Student: The surface this binder covers combines an exposed strand, nonpolar patches and a few charged side chains. It belongs to adenylosuccinate synthetase from an uncultured Dialister species, possibly just one domain of it.

The target is MRYAGYVSGIDYMAITRLDILDKLKTLKICVGYQYKGELLKEFPASLKVLAEVEPVYEEFEGWETDISGVRSYDELPVNARRYVERLSEVSGIKIGIVSVGPRRDQTIILHEMF

The starting 64-residue minibinder is RREMVEFLQELNELQERGDLEELRRLIREGSPYYRVRPAPPTVDENGRPPTNMWVVRPLRGARQ

Folding the sequences together gives this model.
């Protein structure tokens, strides 16, 4: 049998319009779910469990600056990079794309996804 | 790669206009090359996923 033997299906996170968050003083990331006294690290698959969980948040300092002119990841404010990187850590999903505006030149590609 | 950027730009445009019904329709229908869903590990102050975060999965293929 001849097939390519390639395995695809690696998830990547795309953050569209990170600039929407420019004005926020604080941001929250859900880092887990409290269910009947137990901390769940993953989003519950059961609707019954989901109806009973309490999200657990981590708070982040916002960057409070206009990032719509940023064209590379390293140009982002440090607080924006921390936020993006923590999203990746909590989810276990690599960040592939960050957009800082609606235009094509406002899209930062971190990983080729195909 | 070009189709992914264009698809995300369409999602961005729908978000900016506030056309949430069309946005949800595009997410539901997806793309022949990618699966896209909101990023559930984070939520806004109301416990809802932010509308600006997506998980993208290239669809598995046996060959090209």
């Amino acid at each position: 049998m001849r097939y390519a033997g390639y395995v695809s299906g690696i998830d990547y996170m795309a953050i569209t319009r990170l600039d929407i968050l420019d004005k926020l003083k604080t941001l929250k990331i859900c880092v887990g779910y409290q269910y009947k006294g137990e901390l769940l690290k993953e989003f519950p698959a059961s609707l019954k469990v989901l109806a009973e969980v309490e999200p657990v948040y981590e708070e982040f300092e916002g960057w409070e600056t206009d990032i719509s002119g940023v064209r590379s990841y390293d140009e982002l404010p440090v607080n924006a990079r921390r936020y993006v990187e923590r999203l990746s850590e909590v989810s276990g999903i690599k960040i592939g794309i960050v957009s800082v505006g609606p235009r094509r030149d406002q899209t930062i590609i971190l990983h080729e996804m195909f | 790669r070009r189709e992914m950027v264009e698809f995300l730009q369409e999602l961005n445009e729908l978000q900016e206009r506030g056309d949430l019904e069309e946005l949800r329709r595009l997410i539901r229908e997806g793309s022949p090359y990618y699966r896209v869903r909101p990023a559930p590990p984070t939520v806004d102050e109301n416990g809802r996923p932010p509308t600006n975060m997506w998980v993208v999965r290239p669809l598995r293929g046996a060959r090209q």

How do they fit together?

Tutor: The binder's fourth strand pairs with the target's backbone at Tyr12 and Ala14, while its first helix lies against the target's Thr16, Arg17, Ile97 and Arg104. Every structure and outcome here is an in silico prediction, not a measurement. Substitutions are always in the binder, and each mutant is compared with its parent, the best design so far.

Student: Is the Ala62Arg mutant predicted to bind less well than the parent?

Tutor: No, about as well, so the parent stays. Neither side chain at this loop position holds a steady contact with the target, which may be why the added charge matters little.

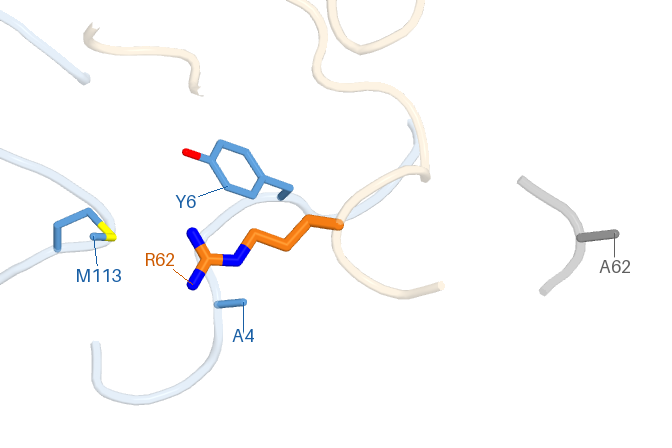
Ala62Arg near the target's Tyr6 and Met113, with the old side chain gray, the new one orange and target residues blue. Each close-up shows one of several predicted models, with close polar atoms joined by dashes; the text goes by what most predictions agree on, which may be fewer bonds.

Student: With Met53Ile, does the binder become less sticky?

Tutor: No, it is predicted to be about equally sticky. Met53, on the fourth strand, rests against the target's Ile15 and Leu87. Isoleucine is also nonpolar and might serve similarly, but its placement is uncertain.

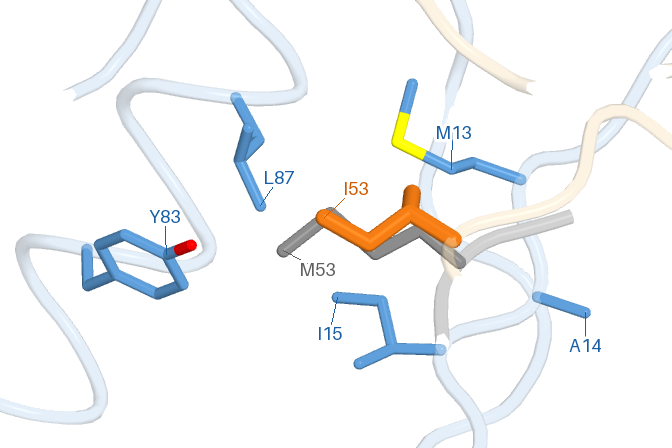
Met53Ile beside the target's Met13, Ile15 and Leu87.

Student: Suppose Gln9His, Ala62Gly and Arg63Leu are introduced. What happens to binding?

Tutor: Probably little change, by the prediction. Gln9, on the helix, lies against the target's Arg104, while the two loop residues have no lasting contacts to lose. The mutant's pose is too unreliable to show what histidine does.

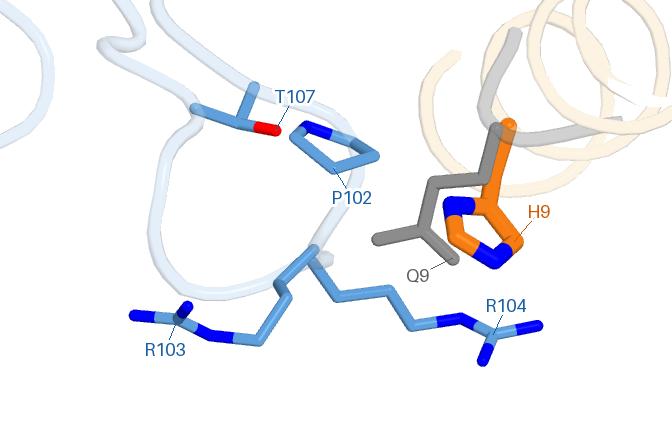
Gln9His near the target's Pro102, Arg103, Arg104 and Thr107.

Student: How would you categorise Glu16Ala, Thr42Ala and Val56Asn together?

Tutor: Affinity-reducing in the prediction, so they are dropped. In the parent, Glu16 forms a salt bridge with the target's Arg17, Thr42 touches its Leu87, and Val56 pairs with its Tyr12 backbone. Alanine cannot keep the bridge, and asparagine suits strands less than valine does. Either could matter, but there is no dependable pose to check.

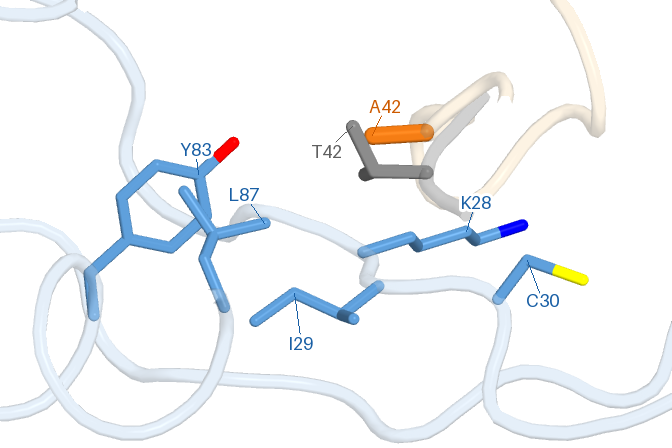
Thr42Ala, laid onto the parent's pose, near the target's Lys28, Tyr83 and Leu87.

Student: Will the target be bound less tightly after Arg60Glu?

Tutor: No, about equally tightly in the model. This loop residue goes from grazing the target's Ser8 to resting against it. Reversing the charge has little effect, suggesting that neither charge finds an important partner.

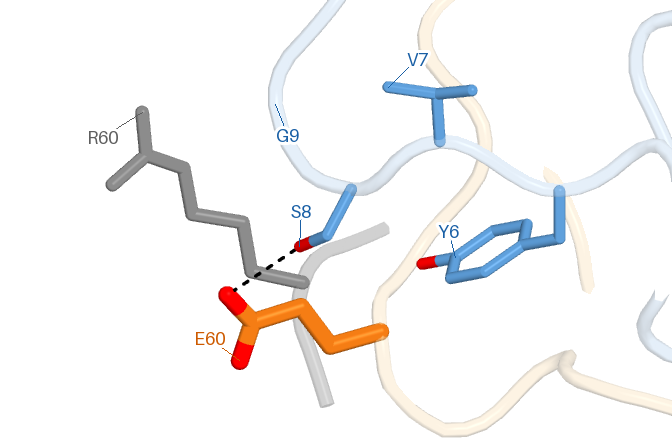
Arg60Glu beside the target's Val7, Ser8 and Gly9.

Student: How does a mutant with Glu6Tyr, Arg37Lys, Asp44Ile and Thr51His fare?

Tutor: About equally, as predicted. Tyr6 on the helix settles against the target's Arg104, and Ile44 on the second strand against its Lys28. However, Lys37 loses arginine's salt bridge to the target's Asp11, and His51 makes no steady contact. Gains and losses may cancel, and the parent stays.

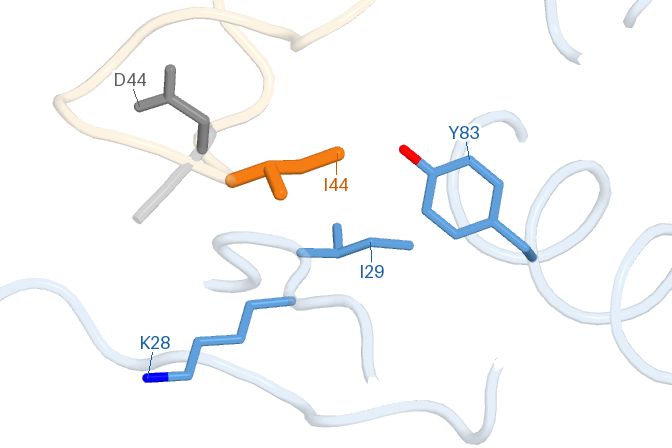
Asp44Ile near the target's Lys28, Ile29 and Tyr83.

Student: Does the mutant with Met4Glu, Leu8Glu, Tyr34Trp and Arg60Val bind less well?

Tutor: Yes, less well, the model predicts. The parent's Met4 and Leu8 cover the target's Ile97, with Leu8 also reaching Ala14, whereas Tyr34 and Arg60 only brush the surface. Putting charges against a nonpolar patch is plausibly costly, though the pose is uncertain and four things change at once.

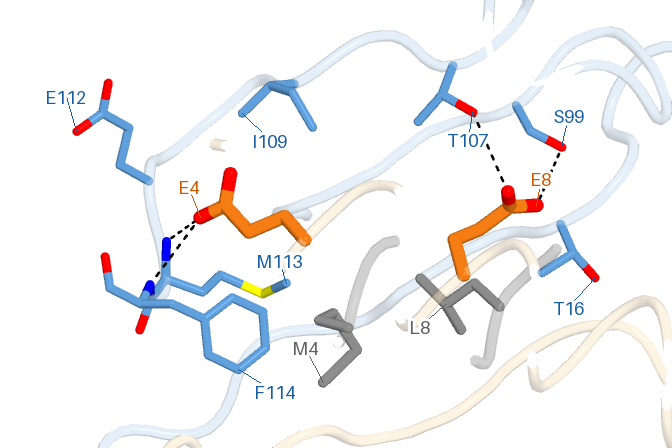
Leu8Glu and Met4Glu near the target's Thr16, Ile109, Met113 and Phe114.

Student: With Ala62Val, does the binder become less sticky?

Tutor: No, predicted stickiness is about the same. Valine, like alanine and arginine, finds no steady partner from this loop. Some contacts shift elsewhere, with no evident net effect.

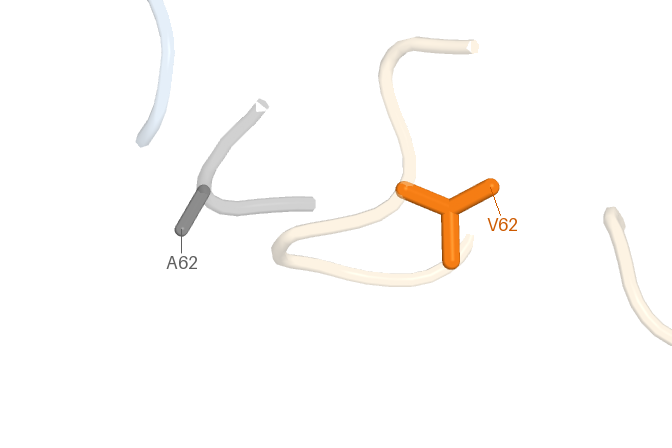
Ala62Val, with no target residue close enough to be drawn.

Student: Suppose Glu3Asp, Val5Ile and Asn12Gln go in. What happens?

Tutor: Predicted binding improves, and this becomes the parent. Gln12 keeps asparagine's hydrogen bond to the target's Thr16 and its packing on Thr16 and Arg17. Ile5 lightly touches the target's Ile97, Thr107 and Ile109, where valine only brushed Ile109, and Asp3 has no steady contact. The longer helix side chains may fit better, but these modest differences single out no cause.

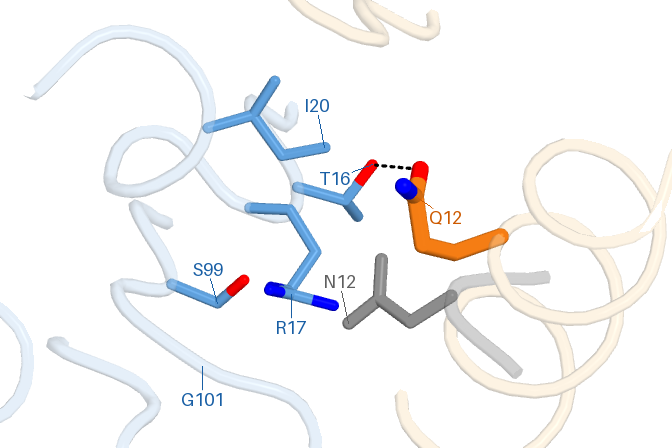
Asn12Gln beside the target's Thr16, Arg17 and Ile20.

Student: How would you categorise Glu6Gln, Asp44His and Arg57Phe?

Tutor: Predicted to be affinity-reducing. Phe57, on the fourth strand, touches the target's Asp11 but cannot form arginine's salt bridge, and the binder's Arg37 loses its bridge there too. His44 gains a hydrogen bond to the target's Tyr57, while position 6 still only grazes Arg104. I suspect the lost charge pairing outweighs the gain.

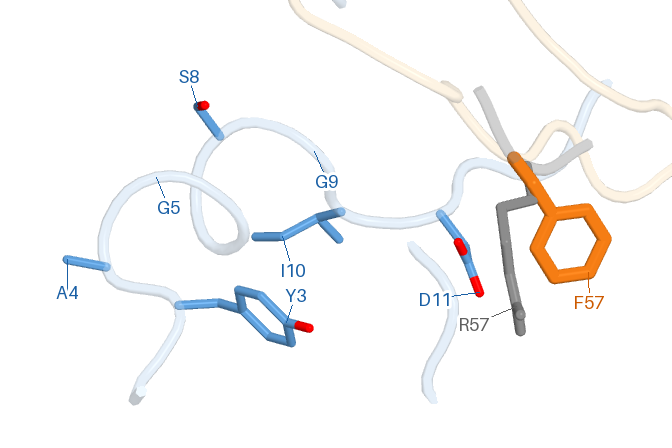
Arg57Phe near the target's Gly9, Ile10 and Asp11.

Student: Will the target be bound less tightly after Asp44Pro, Arg57Glu and Ala62Glu?

Tutor: Yes, less tightly in the model. Glu57 puts a negative charge beside the target's Asp11, probably turning attraction into repulsion. Yet Pro44 also gives up contact with the target's Leu24, Glu62 loses the contact alanine has with Phe114 in this parent, and the pose shifts, so the cause may be shared.

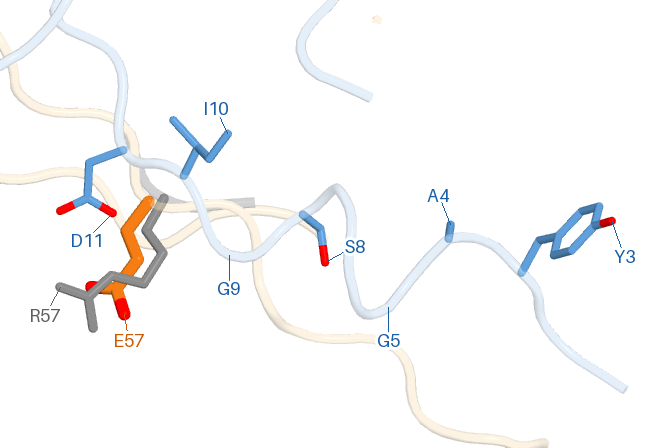
Arg57Glu near the target's Ser8, Gly9 and Asp11.

Student: How does the mutant with Gln12Asp, Val43Ala and Arg57Gln fare?

Tutor: Worse, by the prediction. Neutral Gln57 only skims the target's Asp11, with no salt bridge. Asp12 keeps the hydrogen bond to the target's Thr16 but stops packing on Arg17. Ala43 keeps its backbone bond to the target's Lys28 but loses the packing there. Each shorter side chain gives something up.

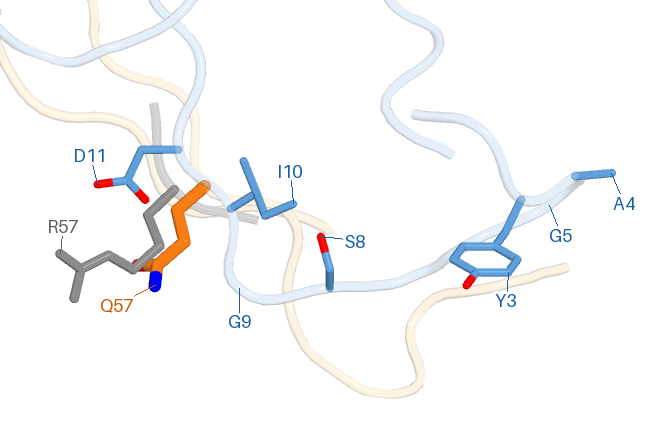
Arg57Gln beside the target's Gly9, Ile10 and Asp11.

Student: Does the mutant with Gln12Phe, Thr51Phe and Trp54Val bind less well?

Tutor: Yes, it is predicted to. Phe12 lies against the target's Arg17 and Ile20 but cannot hydrogen-bond to Thr16. Val54 preserves strand pairing with the target's Ala14, yet loses tryptophan's packing and its hydrogen bond to Thr16. Position 51 has no steady contact either way. Losing both bonds to Thr16 is a plausible cause, and the binder's Glu16 also lets go of Arg17.

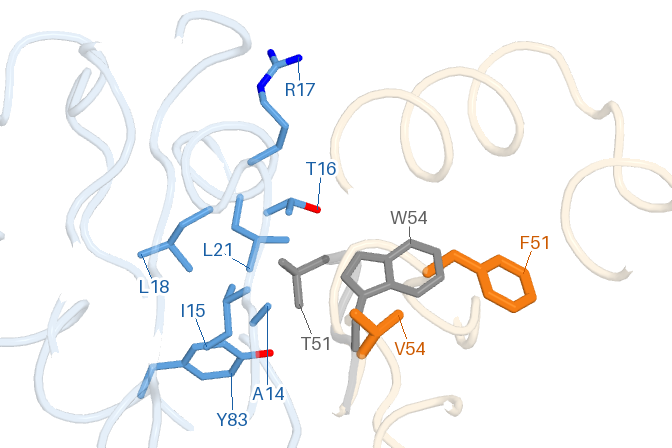
Trp54Val and Thr51Phe near the target's Ala14, Thr16, Arg17 and Leu21.

Student: With Ile5Val, Gln12Asn and Thr51Phe, does the binder become less sticky?

Tutor: No, about equally sticky in the model, so the parent stays. Val5 rests on the target's Arg104 and Thr107, Asn12 still bonds to Thr16, and Phe51 remains without a partner. The binder's Trp54 and Glu16 lose contacts while its Leu8 gains some. Two earlier substitutions are reversed at no clear cost, which cautions against crediting either one.

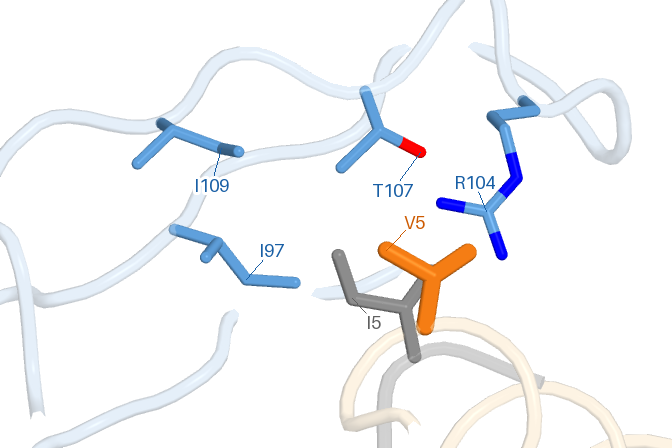
Ile5Val near the target's Ile97, Arg104, Thr107 and Ile109.

Student: Suppose Asn52Asp, Met53Phe, Val55Lys and Arg57Met are introduced. What happens?

Tutor: Binding is predicted to weaken greatly. All four lie in or just before the fourth strand. In the parent, Asn52 bonds to the target's Thr16, Met53 touches Leu87, Val55 lies against Asp11 and Ile93, and Arg57 pairs with Asp11. Added bulk, a lysine near Ile93 and the missing arginine could all contribute, but no trustworthy pose emerges.

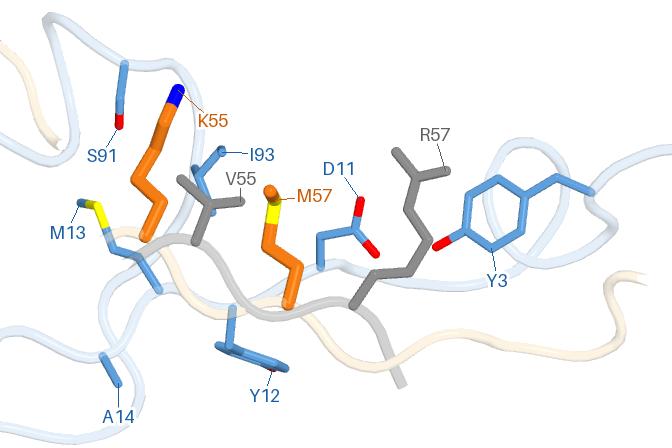
Arg57Met and Val55Lys near the target's Asp11, Tyr12, Met13 and Ile93.

Student: How would you categorise Gln9Ile?

Tutor: Affinity-enhancing in the prediction, and it becomes the parent. In the outgoing parent, Gln9 only brushes the target's loop around Arg104, whereas Ile9 packs against that arginine. Arginine has a hydrocarbon stem beneath its charged tip, which may suit a nonpolar neighbour. The binder's Ile5 also settles onto the target's Ile109, and its Val56 onto Tyr12. Here a single substitution earns the credit.

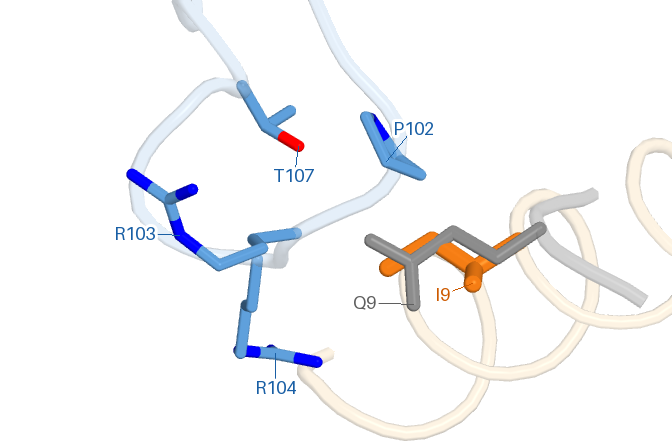
Gln9Ile beside the target's Pro102, Arg103, Arg104 and Thr107.

Student: Will the target be bound less tightly after Arg2Met, Arg37Asp and Arg57Ala?

Tutor: Yes, less tightly, the model predicts. Both Arg37 and Arg57 form salt bridges with the target's Asp11, and neither replacement can. Ala57 also loses the hydrogen bond to the target's Gly9 backbone, and the pose shifts. Position 2 has no steady contact before or after, so leaving Asp11 unpaired seems the likelier cause.

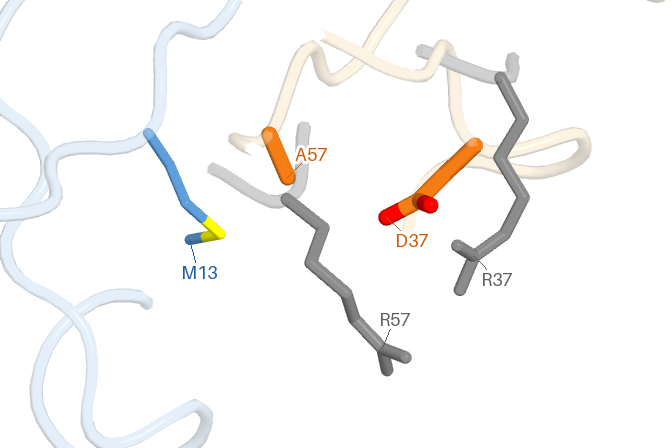
Arg57Ala and Arg37Asp, with the parent laid onto the new pose, near the target's Met13.

Student: How does the mutant with Pro50Ile, Met53Ile, Pro58Ile and Arg63Leu fare?

Tutor: Far better in the prediction, and it becomes the parent. Ile50 reaches the target's Ile20 and Leu21, and Leu63 its Ile10 and Met113, both from positions that had no steady contact. Ile53 adds the target's Met13 to Leu87. Ile58 makes a backbone hydrogen bond with the target's Ile10, plausibly because it has the amide hydrogen that proline lacks.

The pose shifts too, and the binder's Thr42 gains a hydrogen bond to the target's Tyr83. Met53Ile alone and Arg63Leu in another combination made little difference earlier, so the proline replacements are tempting explanations, but neither is isolated.

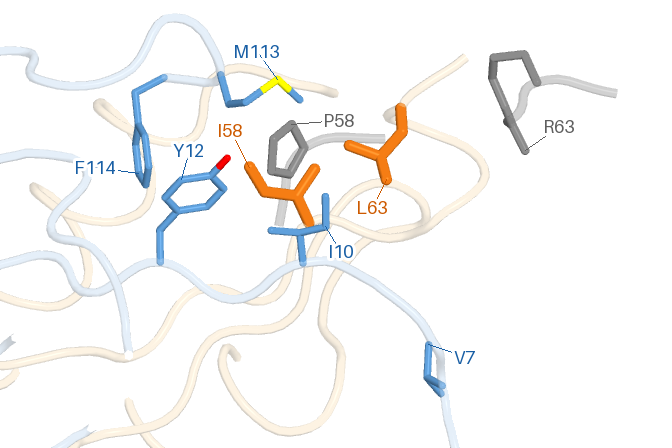
Pro58Ile and Arg63Leu near the target's Ile10, Tyr12, Met113 and Phe114.

Student: Which design is best overall?

Tutor: That last one, predicted to bind far better than the start, with a confidently modelled interface. It carries Glu3Asp, Val5Ile, Gln9Ile, Asn12Gln, Pro50Ile, Met53Ile, Pro58Ile and Arg63Leu.

Its sequence is RRDMIEFLIELQELQERGDLEELRRLIREGSPYYRVRPAPPTVDENGRPITNIWVVRILRGALQ

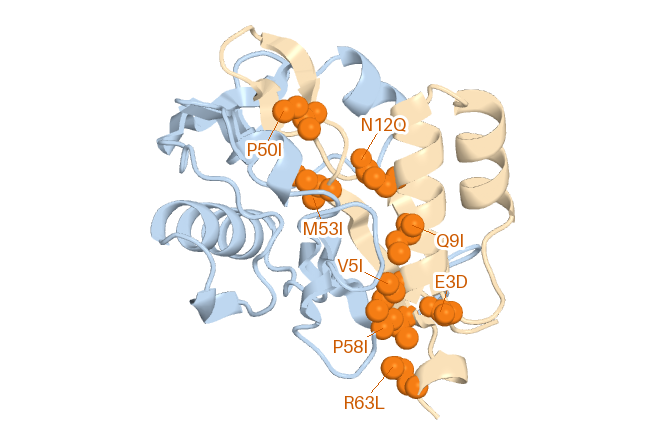
The final complex, with the target pale blue, the binder pale orange and side chains that differ from the start as orange spheres.

Student: So what does this target want from a binder?

Tutor: The predictions favor a long run of backbone pairing, from binder positions 52, 54, 56, 58 and 60 to the target's Thr16, Ala14, Tyr12, Ile10 and Ser8. Around it they favor nonpolar side chains: binder positions 4, 5 and 8 over the target's Ile97, Ile109 and Phe114, isoleucine at 9 against Arg104, and aliphatic residues at 50, 53, 55, 58 and 63.

They also favor keeping the binder's Arg57 opposite the target's Asp11, its Glu16 opposite Arg17, and its Trp54 and an amide at 12 beside Thr16. Every mutant lacking Arg57 ranks lower, though each carries other substitutions too. Binder positions 51 and 62 appear fairly tolerant.

The likely things to avoid are charges on the helix's nonpolar face, an acid facing the target's Asp11, stripping the hydrogen bonds from its Thr16, and proline where the binder's strand needs to donate a backbone hydrogen bond.